Designing a nanobody against an MmcQ/YjbR family protein

A tryptophan on a loop offers its broad ring to any binder approaching this site, which also holds other aromatic side chains and several lysines. The target is an MmcQ/YjbR family DNA-binding protein from Burkholderiales, and the binder is a nanobody. Every structure and binding outcome here comes from computation, not experiment.

Target sequence: MNYAKLVAHCKTLPHVEWERKWSNTLAFMVSRKMFALFILDEKDKPTDLWCKVDDDVFLSYTGQPGIRPAPYLARAKWIAMAPQAMSDAMAREVLGRARDLIFSKLPKRTQRALLAQHA

Starting nanobody: EVQLLESGGGEVQPGGSLRLSCAASGFTVSGYPMSWYRQAPGKQREWVSVIFDEVLIFYAESVKGRFTISRDNAKNTLYLQMSSLRAEDTAVYYCAKIVIGDDGDFREYWGQGTLVTVKP

Computed backbone of the complex, before any changes:
């Protein structure tokens, strides 16, 4: 995986916001709810990727090389992915699903308001 | 039911050291990311440090190399070891529990704070 390209990809997802948190993380959100977090080194280069996954596939992912439960976020079914965990194409699908999962948990009125804004 | 009780604040001269403690009850500190914030008089609250686990720790640039966050899981307590203290470190220091919910909601639960005064 190329983390820099995946950061750029996340910025293209529908209704996405992002902000730097805690000096060394870049958080991606929809309606202020987090779906992905990139860990940054002291040169602002992404070195790890944490994201939300479906409850049903959490254990399947964490059983694979390069994928582990995100530190202290396992209760929320977040995984942490090292560079060798999957291809860029697979990672883009995982990130798109992460955004969709969090979007689907927004109140229905919020979902309708966002969809009405035109992407 | 969740309580965070900060202690260890006080007066200290520039260059001095203090260790702040945050005793937790109602949850286990080892199960959550934990952080320190501070608020100087008349200023907005600012983030100081976070611990996600024992090897994933971040610091604000203004305290890097001078402050160390840690926790003692047996005592259910978060610590902030402060050294080389400066006048700009004068603030009320708060510990916080970080929770990210299944819906992606980010929440912080705050203690009451402990005052640190660095005097010339």
């Amino acid at each position: 995986m190329n983390y820099a390209k995946l950061v750029a990809h996340c910025k293209t997802l529908p209704h996405v916001e992002w902000e730097r948190k805690w000096s060394n993380t870049l958080a991606f959100m929809v309606s202020r709810k987090m779906f992905a977090l990139f860990i940054l080194d002291e040169k602002d280069k992404p070195t790890d990727l944490w994201c939300k996954v479906d409850d049903d596939v959490f254990l399947s992912y964490t059983g694979q090389p390069g994928i582990r439960p995100a530190p202290y976020l396992a209760r929320a079914k977040w995984i942490a992915m090292a560079p060798q965990a999957m291809s860029d194409a697979m990672a883009r699908e995982v990130l798109g699903r992460a955004r969709d999962l969090i979007f689907s948990k927004l109140p229905k009125r919020t979902q309708r308001a966002l969809l009405a804004q035109h992407a | 039911e969740v309580q965070l009780l900060e202690s260890g604040g006080g007066e200290v001269q520039p260059g001095g050291s203090l260790r702040l403690s945050c005793a937790a009850s109602g949850f286990t500190v080892s199960g959550y990311p934990m952080s320190w914030y501070r608020q100087a008089p008349g200023k907005q609250r600012e983030w100081v440090s976070v611990i996600f686990d024992e090897v994933l720790i971040f610091y604000a640039e203004s305290v890097k190399g001078r402050f160390t966050i840690s926790r003692d899981n047996a005592k259910n307590t978060l610590y902030l070891q402060m050294s080389s203290l400066r006048a700009e470190d004068t603030a009320v220091y708060y510990c916080a529990k970080i929770v990210i919910g299944d819906d992606g909601d980010f929440r912080e639960y705050w203690g009451q704070g402990t005052l640190v005064t660095v005097k010339p």

Numbering is sequential along each chain, rather than by an antibody scheme. At the start, target W22 is surrounded by binder W47, V50, F52, I98 and F106. Of the nanobody's three binding loops, CDR1 meets target Y72 and R75, CDR2 reaches target W50, and the acidic CDR3 pairs with target K33, K52 and K105. Each variant is made from the best design so far, called the reference, and compared with it. Scoring above it means better predicted binding.

Variant 1. What happens with S30W in CDR1 and F58L in CDR2?

Prediction: The pair scores below the starting design. Binder S30 makes a backbone hydrogen bond to target Y72, which the tryptophan only grazes. At binder position 58, the smaller leucine keeps target N24 but loses T25. New contacts with target P71 and I39 apparently fail to compensate.

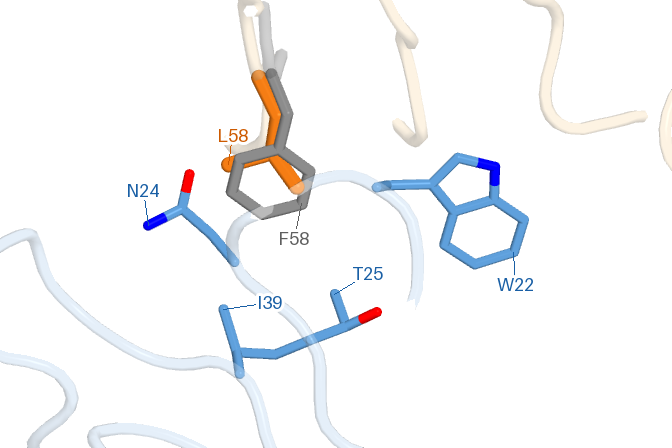
F58L beside target W22, N24, T25 and I39, with the old side chain gray, the new one orange and target residues blue. Each close-up shows one of several predicted models, with close polar atoms joined by dashes; the text follows the consensus of the predictions, so the two can differ.

Variant 2. How do two glycine replacements, G31D and G104D, fare?

Prediction: They score below the reference. Binder D104 forms salt bridges with target K52 and K105, but gives up the glycine's backbone-to-backbone hydrogen bond with target M34. Binder position 31 loses its backbone bond to target R75, and binder D102 its bridge to target K52. The new charge pairs seem to be worth less than what they displace.

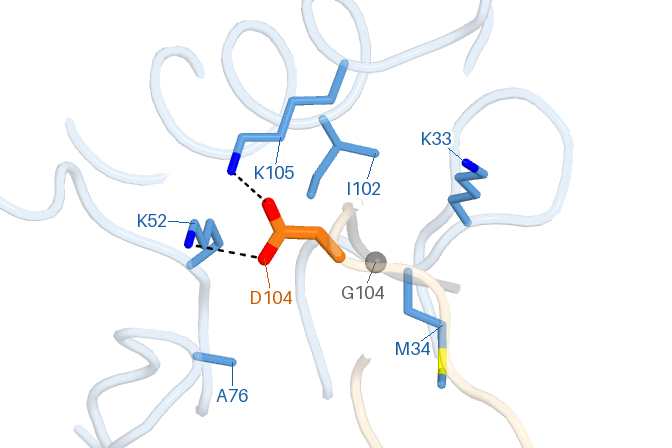
G104D among target K33, M34, K52, I102 and K105.

Variant 3. What follows from F52I and F58T in CDR2, with D105H in CDR3?

Prediction: This variant scores below the reference. Binder I52 still touches target W22 and W50, while binder T58 gains a hydrogen bond to target N24 and loses T25. Histidine, usually uncharged, rests against target K33 without the aspartate's salt bridge. Either loss could matter.

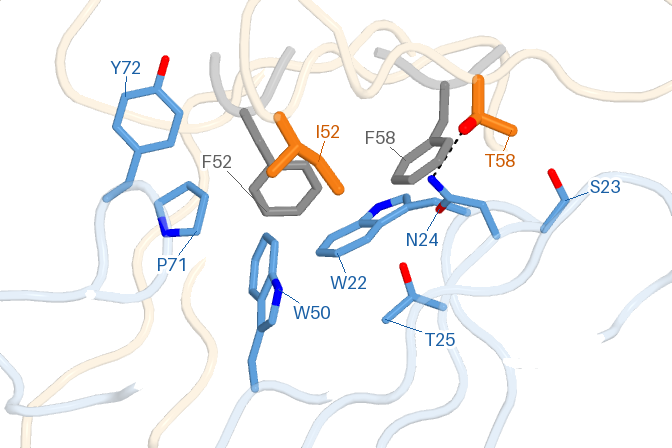
F52I and F58T near target W22, N24, T25 and W50.

Variant 4. What if P33F adds an aromatic ring to CDR1 while F52L removes one from CDR2?

Prediction: The combination scores above the starting design and becomes the reference. Binder P33 touches only target Y72, whereas phenylalanine reaches target W50 and L73 as well. Binder L52 stays against target W22 and leaves W50. The new ring plausibly covers this hydrophobic patch better, with leucine making room, though neither mutation is tested alone.

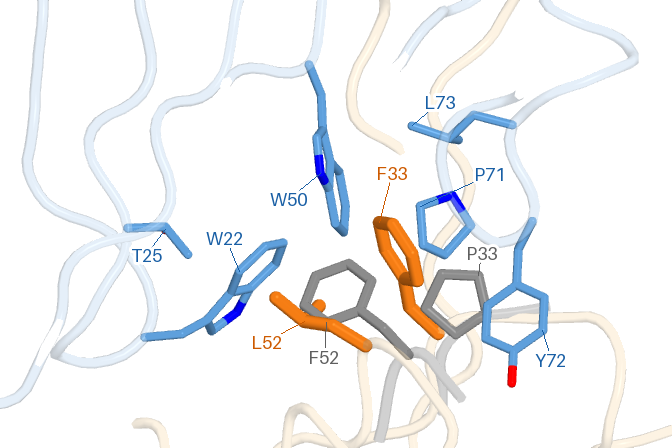
P33F and F52L with target W22, W50, Y72 and L73.

Variant 5. How do G31D, F33W and D105E compare?

Prediction: They score about level with the reference and are not kept. Binder W33 covers the same patch, adding contact with target W22 and a hydrogen bond to the backbone of target P71. Binder E105 preserves the salt bridge to target K33, and binder position 31 only brushes target Y72 either way. The extra contacts bring no net gain.

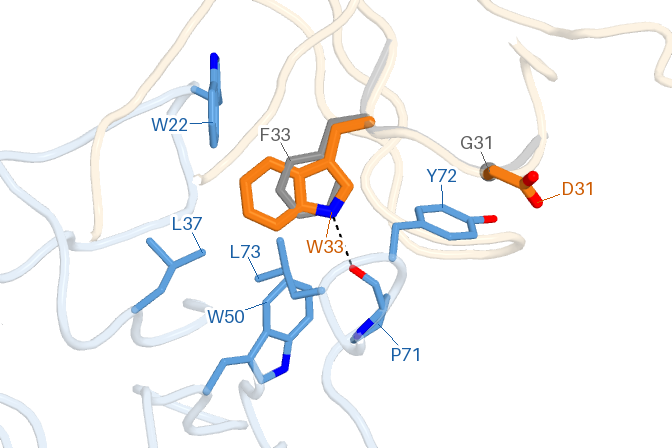
F33W and G31D near target W22, W50, P71 and Y72.

Variant 6. What comes of D53S in CDR2, with D102S and F106Y in CDR3?

Prediction: This set scores above the reference, and all three mutations are carried forward. Binder D102 bridges to target K52 and K105 but lies near the like charge of target D55. Serine instead touches target A76 and makes a backbone hydrogen bond to target K105. Binder S53 keeps target P71, binder Y106 keeps target W22 and M34, and binder E54 gains a backbone bond to target Y72. Relief of repulsion may help, as may the new bonds, but the credit cannot be divided.

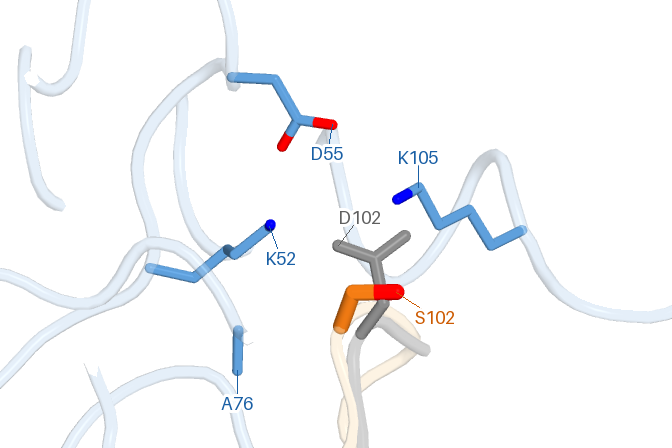
D102S among target K52, D55, A76 and K105.

Variant 7. Where do S53M and I98L leave the design?

Prediction: It scores below the reference. Binder M53 still meets target P71, and binder L98 still meets target W22. Around them, binder F33 loses a contact it has with target W22 in the current reference, and the backbone bond to target Y72 passes from binder E54 to S30. The cost may lie in these neighboring shifts.

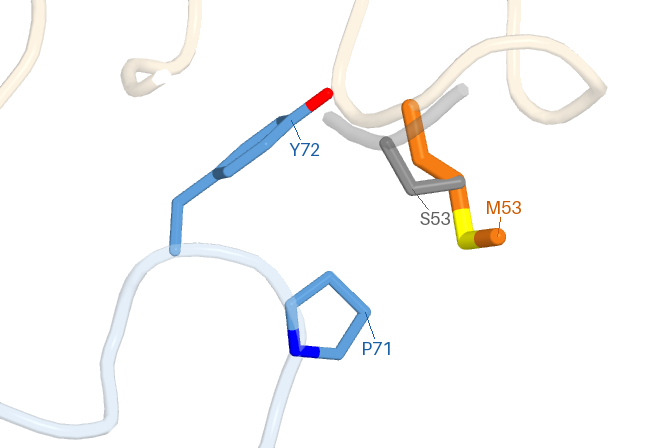
S53M beside target P71 and Y72.

Variant 8. How does CDR3 respond to I98F, G104Y and Y106L?

Prediction: The variant scores far below the reference. Binder Y104 lies against target K33, K52, I102 and K105, but the backbone pairing with target M34 disappears. Binder L106 only skims target K21 and W22, and both it and binder I100 lose target M34. Although binder F98 keeps target W22, the retreat from the methionine is a likely cost.

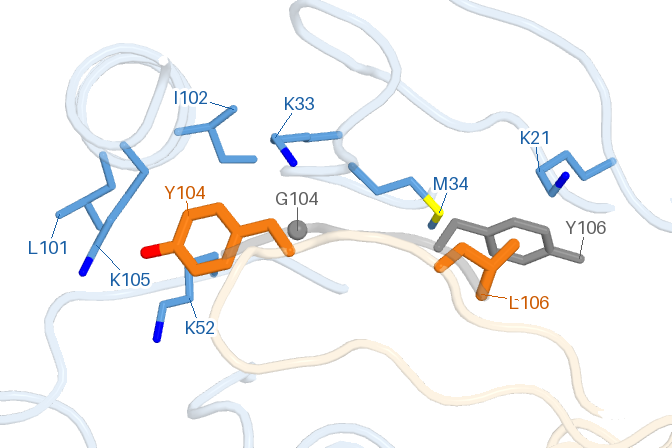
G104Y and Y106L with target K21, K33, M34, K52 and K105.

Variant 9. What about enlarging one CDR3 residue with I98W and trimming another with I100V?

Prediction: The two score roughly even with the reference, which stays. Binder W98 adds target M34 to its contact with W22. The shorter binder V100 loses target M34 and hardly reaches L73 and W78, while binder Y106 moves from target W22 to K21. Gains and losses may cancel.

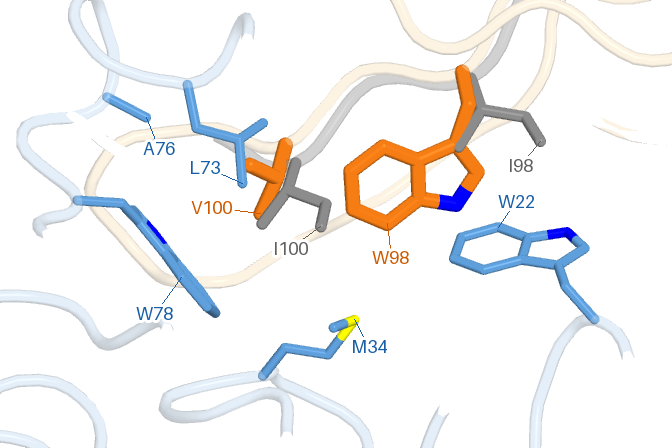
I98W and I100V near target W22, M34, L73 and W78.

Variant 10. What is the effect of S102D together with Y106P?

Prediction: The design scores about the same, and the reference is unchanged. Binder D102 recovers its salt bridges to target K52 and K105, along with its closeness to target D55. Binder P106 holds target M34 but loses W22. This cautions against crediting the gain in variant 6 to the serine at binder position 102 alone.

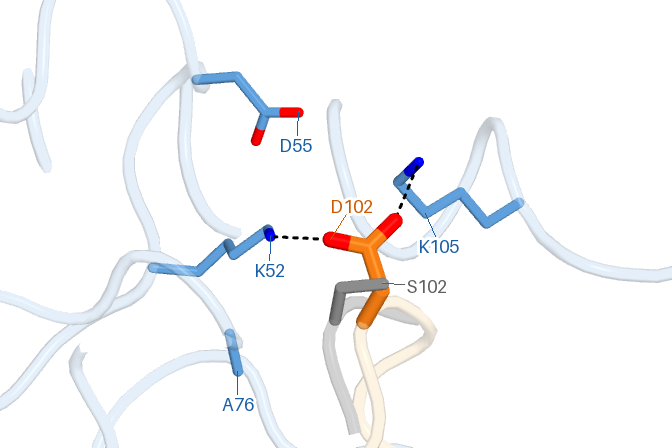
S102D among target K52, D55, A76 and K105.

Variant 11. How do L52W, S53R and I100T fare together?

Prediction: They score far below the reference. The model cannot place this nanobody reliably, so there are no new contacts to explain the result. In the reference, binder L52 touches target W22, binder S53 touches target P71, and binder I100 spans target M34, L73 and W78. Crowding in CDR2 and a polar threonine facing a hydrophobic patch are only possible causes.

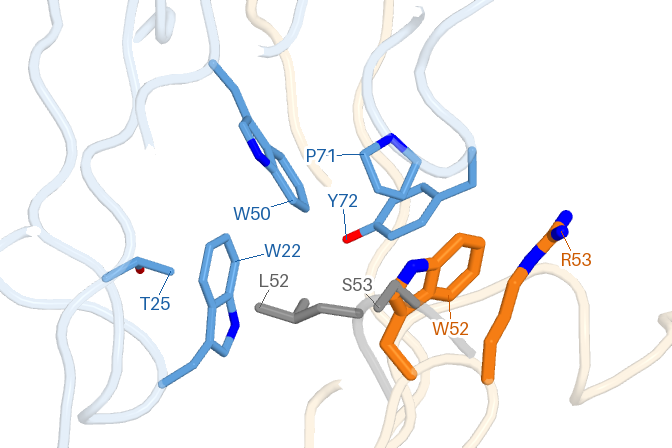
L52W and S53R with target W22, W50, P71 and Y72.

Variant 12. What do L52T in CDR2 and D103I in CDR3 do?

Prediction: This pair scores far below the reference. Binder T52 still touches target W22, and binder I103 still touches target K105. Elsewhere, binder Y59 loses its backbone bond to target S23 and binder D105 its salt bridge to target K33, while binder Y37 gains a hydrogen bond to target W22. Threonine offers less hydrophobic surface, and isoleucine removes a negative charge near lysines, but the contacts only partly explain so large a drop.

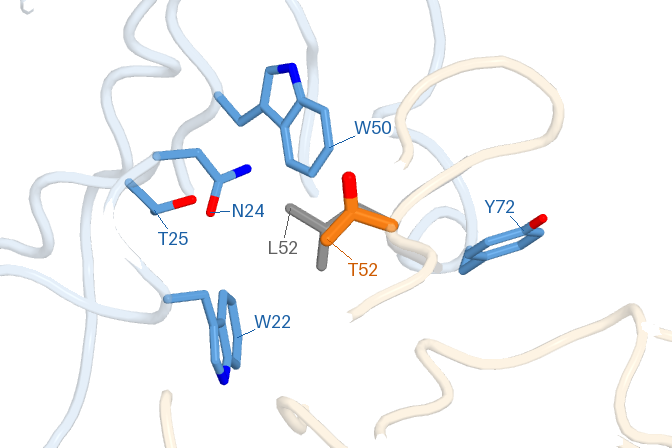
L52T near target W22, N24, T25 and W50.

Variant 13. What results from F33M, E54H and I100Y, one in each loop?

Prediction: The result scores far below the reference. Binder M33 keeps target Y72 and L73 but loses both W22 and W50. Binder H54 lacks the backbone bond to target Y72, and binder Y100 trades target W78 for W22. A flexible methionine probably fills the aromatic patch less well than a ring, though all three mutations may contribute.

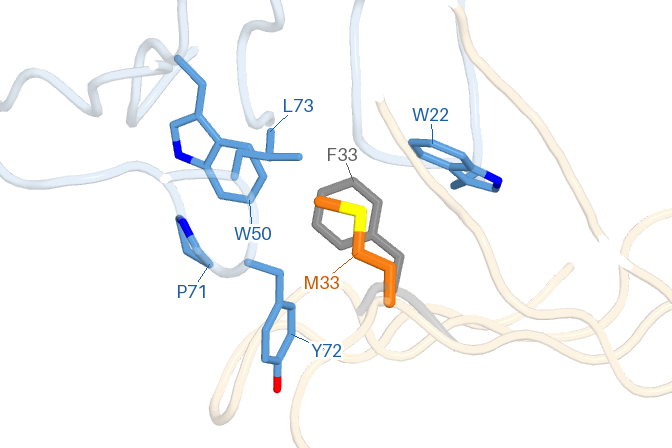
F33M with target W22, W50, Y72 and L73.

Variant 14. How does the design respond to L52F, L56F and Y106H?

Prediction: It scores far below the reference. Binder F52 adds target T25 and W50, binder F56 adds target P71, and binder H106 keeps target W22 and M34. Yet binder F33 loses target W22, and the backbone bonds from binder E54 and Y59 to target Y72 and S23 both vanish. The larger rings may gain their contacts by pushing CDR2 out of position.

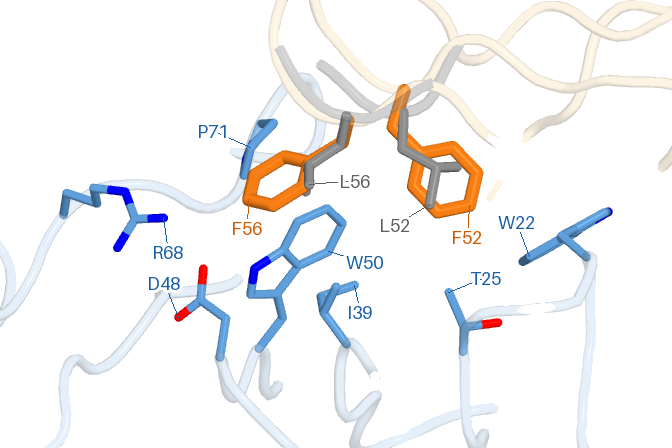
L52F and L56F near target W22, T25, I39, W50 and P71.

Variant 15. What happens when CDR1 takes S30N and Y32V?

Prediction: The variant scores on a par with the reference and is not adopted. Binder position 30 only brushes target Y72, before and after. Valine cannot make binder Y32's hydrogen bond to target R75, and binder F33 slips off target W22. Neither contact appears essential.

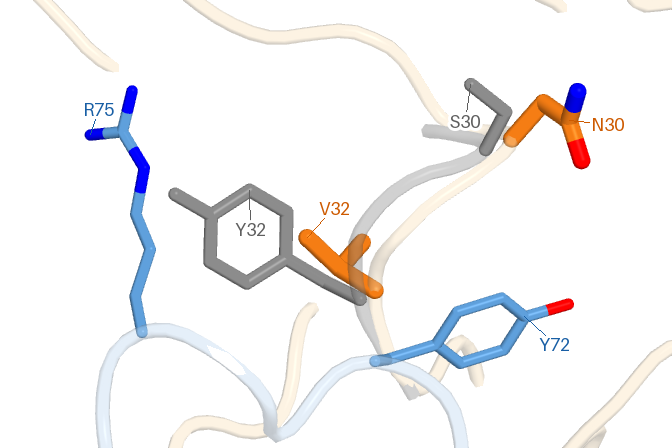
S30N and Y32V beside target Y72 and R75.

Variant 16. Where do F33I, S102W and D105W place the design?

Prediction: Together they score below the reference. Binder I33 retains only target Y72 from the phenylalanine's patch. Binder W102 makes a backbone bond to target K52 and leans on target K105, while binder W105 touches target K33 with no salt bridge. Binder E54 also loses its bond to target Y72. The added bulk in CDR3 does not seem to repay these losses.

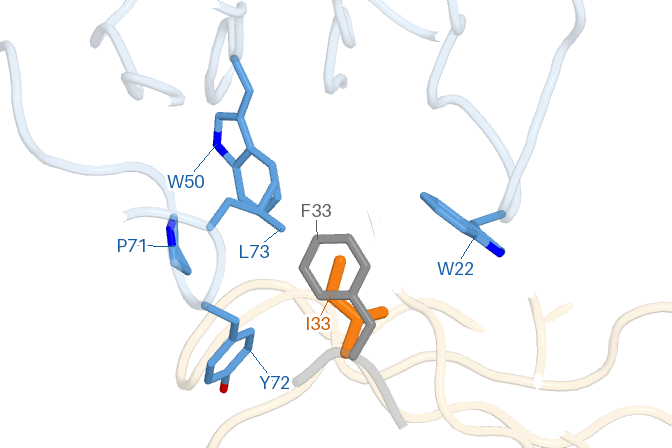
F33I with target W22, W50, Y72 and L73.

Variant 17. What follows from the more polar side chains of F33Y and F58N?

Prediction: This variant scores far below the reference. Binder Y33 hydrogen-bonds to the backbone of target P71 but leaves W22. Binder N58 keeps target N24 and bonds to the backbone of target W22. Meanwhile, binder E54 and Y59 lose their backbone bonds. Since binder W33 also bonds to target P71 in variant 5 with no net penalty, suspicion falls partly on the missing ring at binder position 58, though this is not isolated.

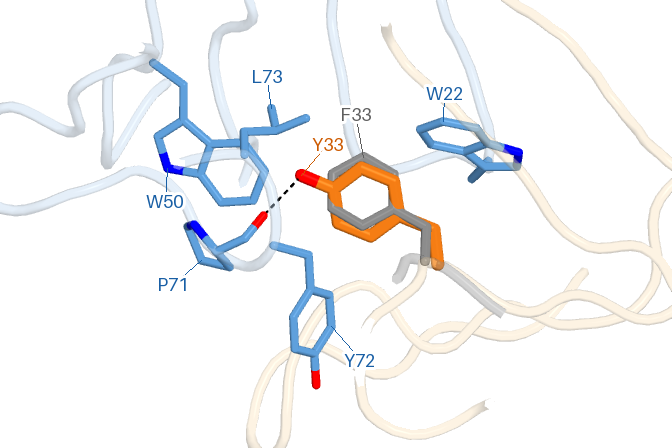
F33Y with target W22, W50, P71 and Y72.

Variant 18. How do L56I and D105E compare?

Prediction: They score about even with the reference, which is retained. Binder I56 rests on target I39 and W50 as leucine does, and binder E105 keeps the salt bridge to target K33. Both positions seem to tolerate a new shape with the same chemistry.

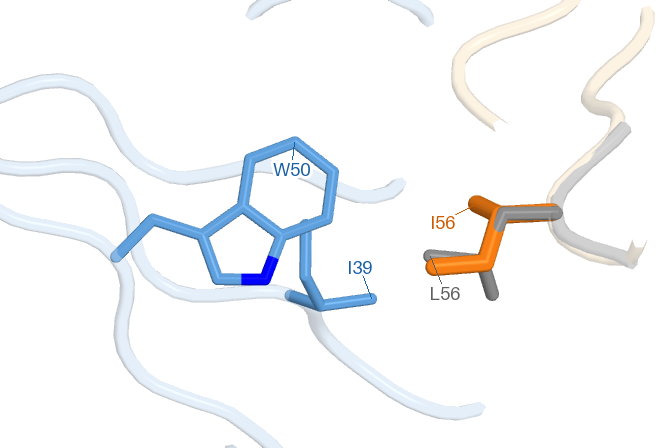
L56I beside target I39 and W50.

The best design overall is variant 6, carrying P33F, F52L, D53S, D102S and F106Y. It scores far above the start, and its interface is predicted with confidence.

Final nanobody: EVQLLESGGGEVQPGGSLRLSCAASGFTVSGYFMSWYRQAPGKQREWVSVILSEVLIFYAESVKGRFTISRDNAKNTLYLQMSSLRAEDTAVYYCAKIVIGSDGDYREYWGQGTLVTVKP

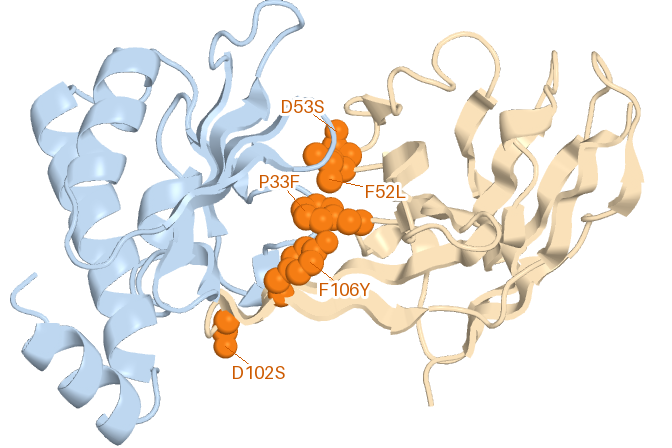
The whole final complex, with the target pale blue, the binder pale orange and side chains that differ from the start as orange spheres.

The predictions favor a binder that surrounds target W22 with hydrophobic side chains, here binder W47, V50, L52, I98 and Y106. They also favor phenylalanine, or perhaps tryptophan, at binder position 33, covering target W50, Y72 and L73. In CDR2, the preferred pattern is leucine at 52, a small serine at 53, leucine or isoleucine at 56 and phenylalanine at 58. In CDR3, it is hydrophobic cover for target M34, as from binder I100, with glycine at binder position 104 for backbone pairing and an acidic residue at binder position 105 facing target K33.

The predictions disfavor designs that crowd CDR2, remove the ring at binder position 33 or 58, or replace binder G104, although each lesson is inferred from mutations made in groups. They also favor keeping the backbone hydrogen bonds to target S23, M34 and Y72, since variants that exchange these for extra side-chain contacts repeatedly score below the reference.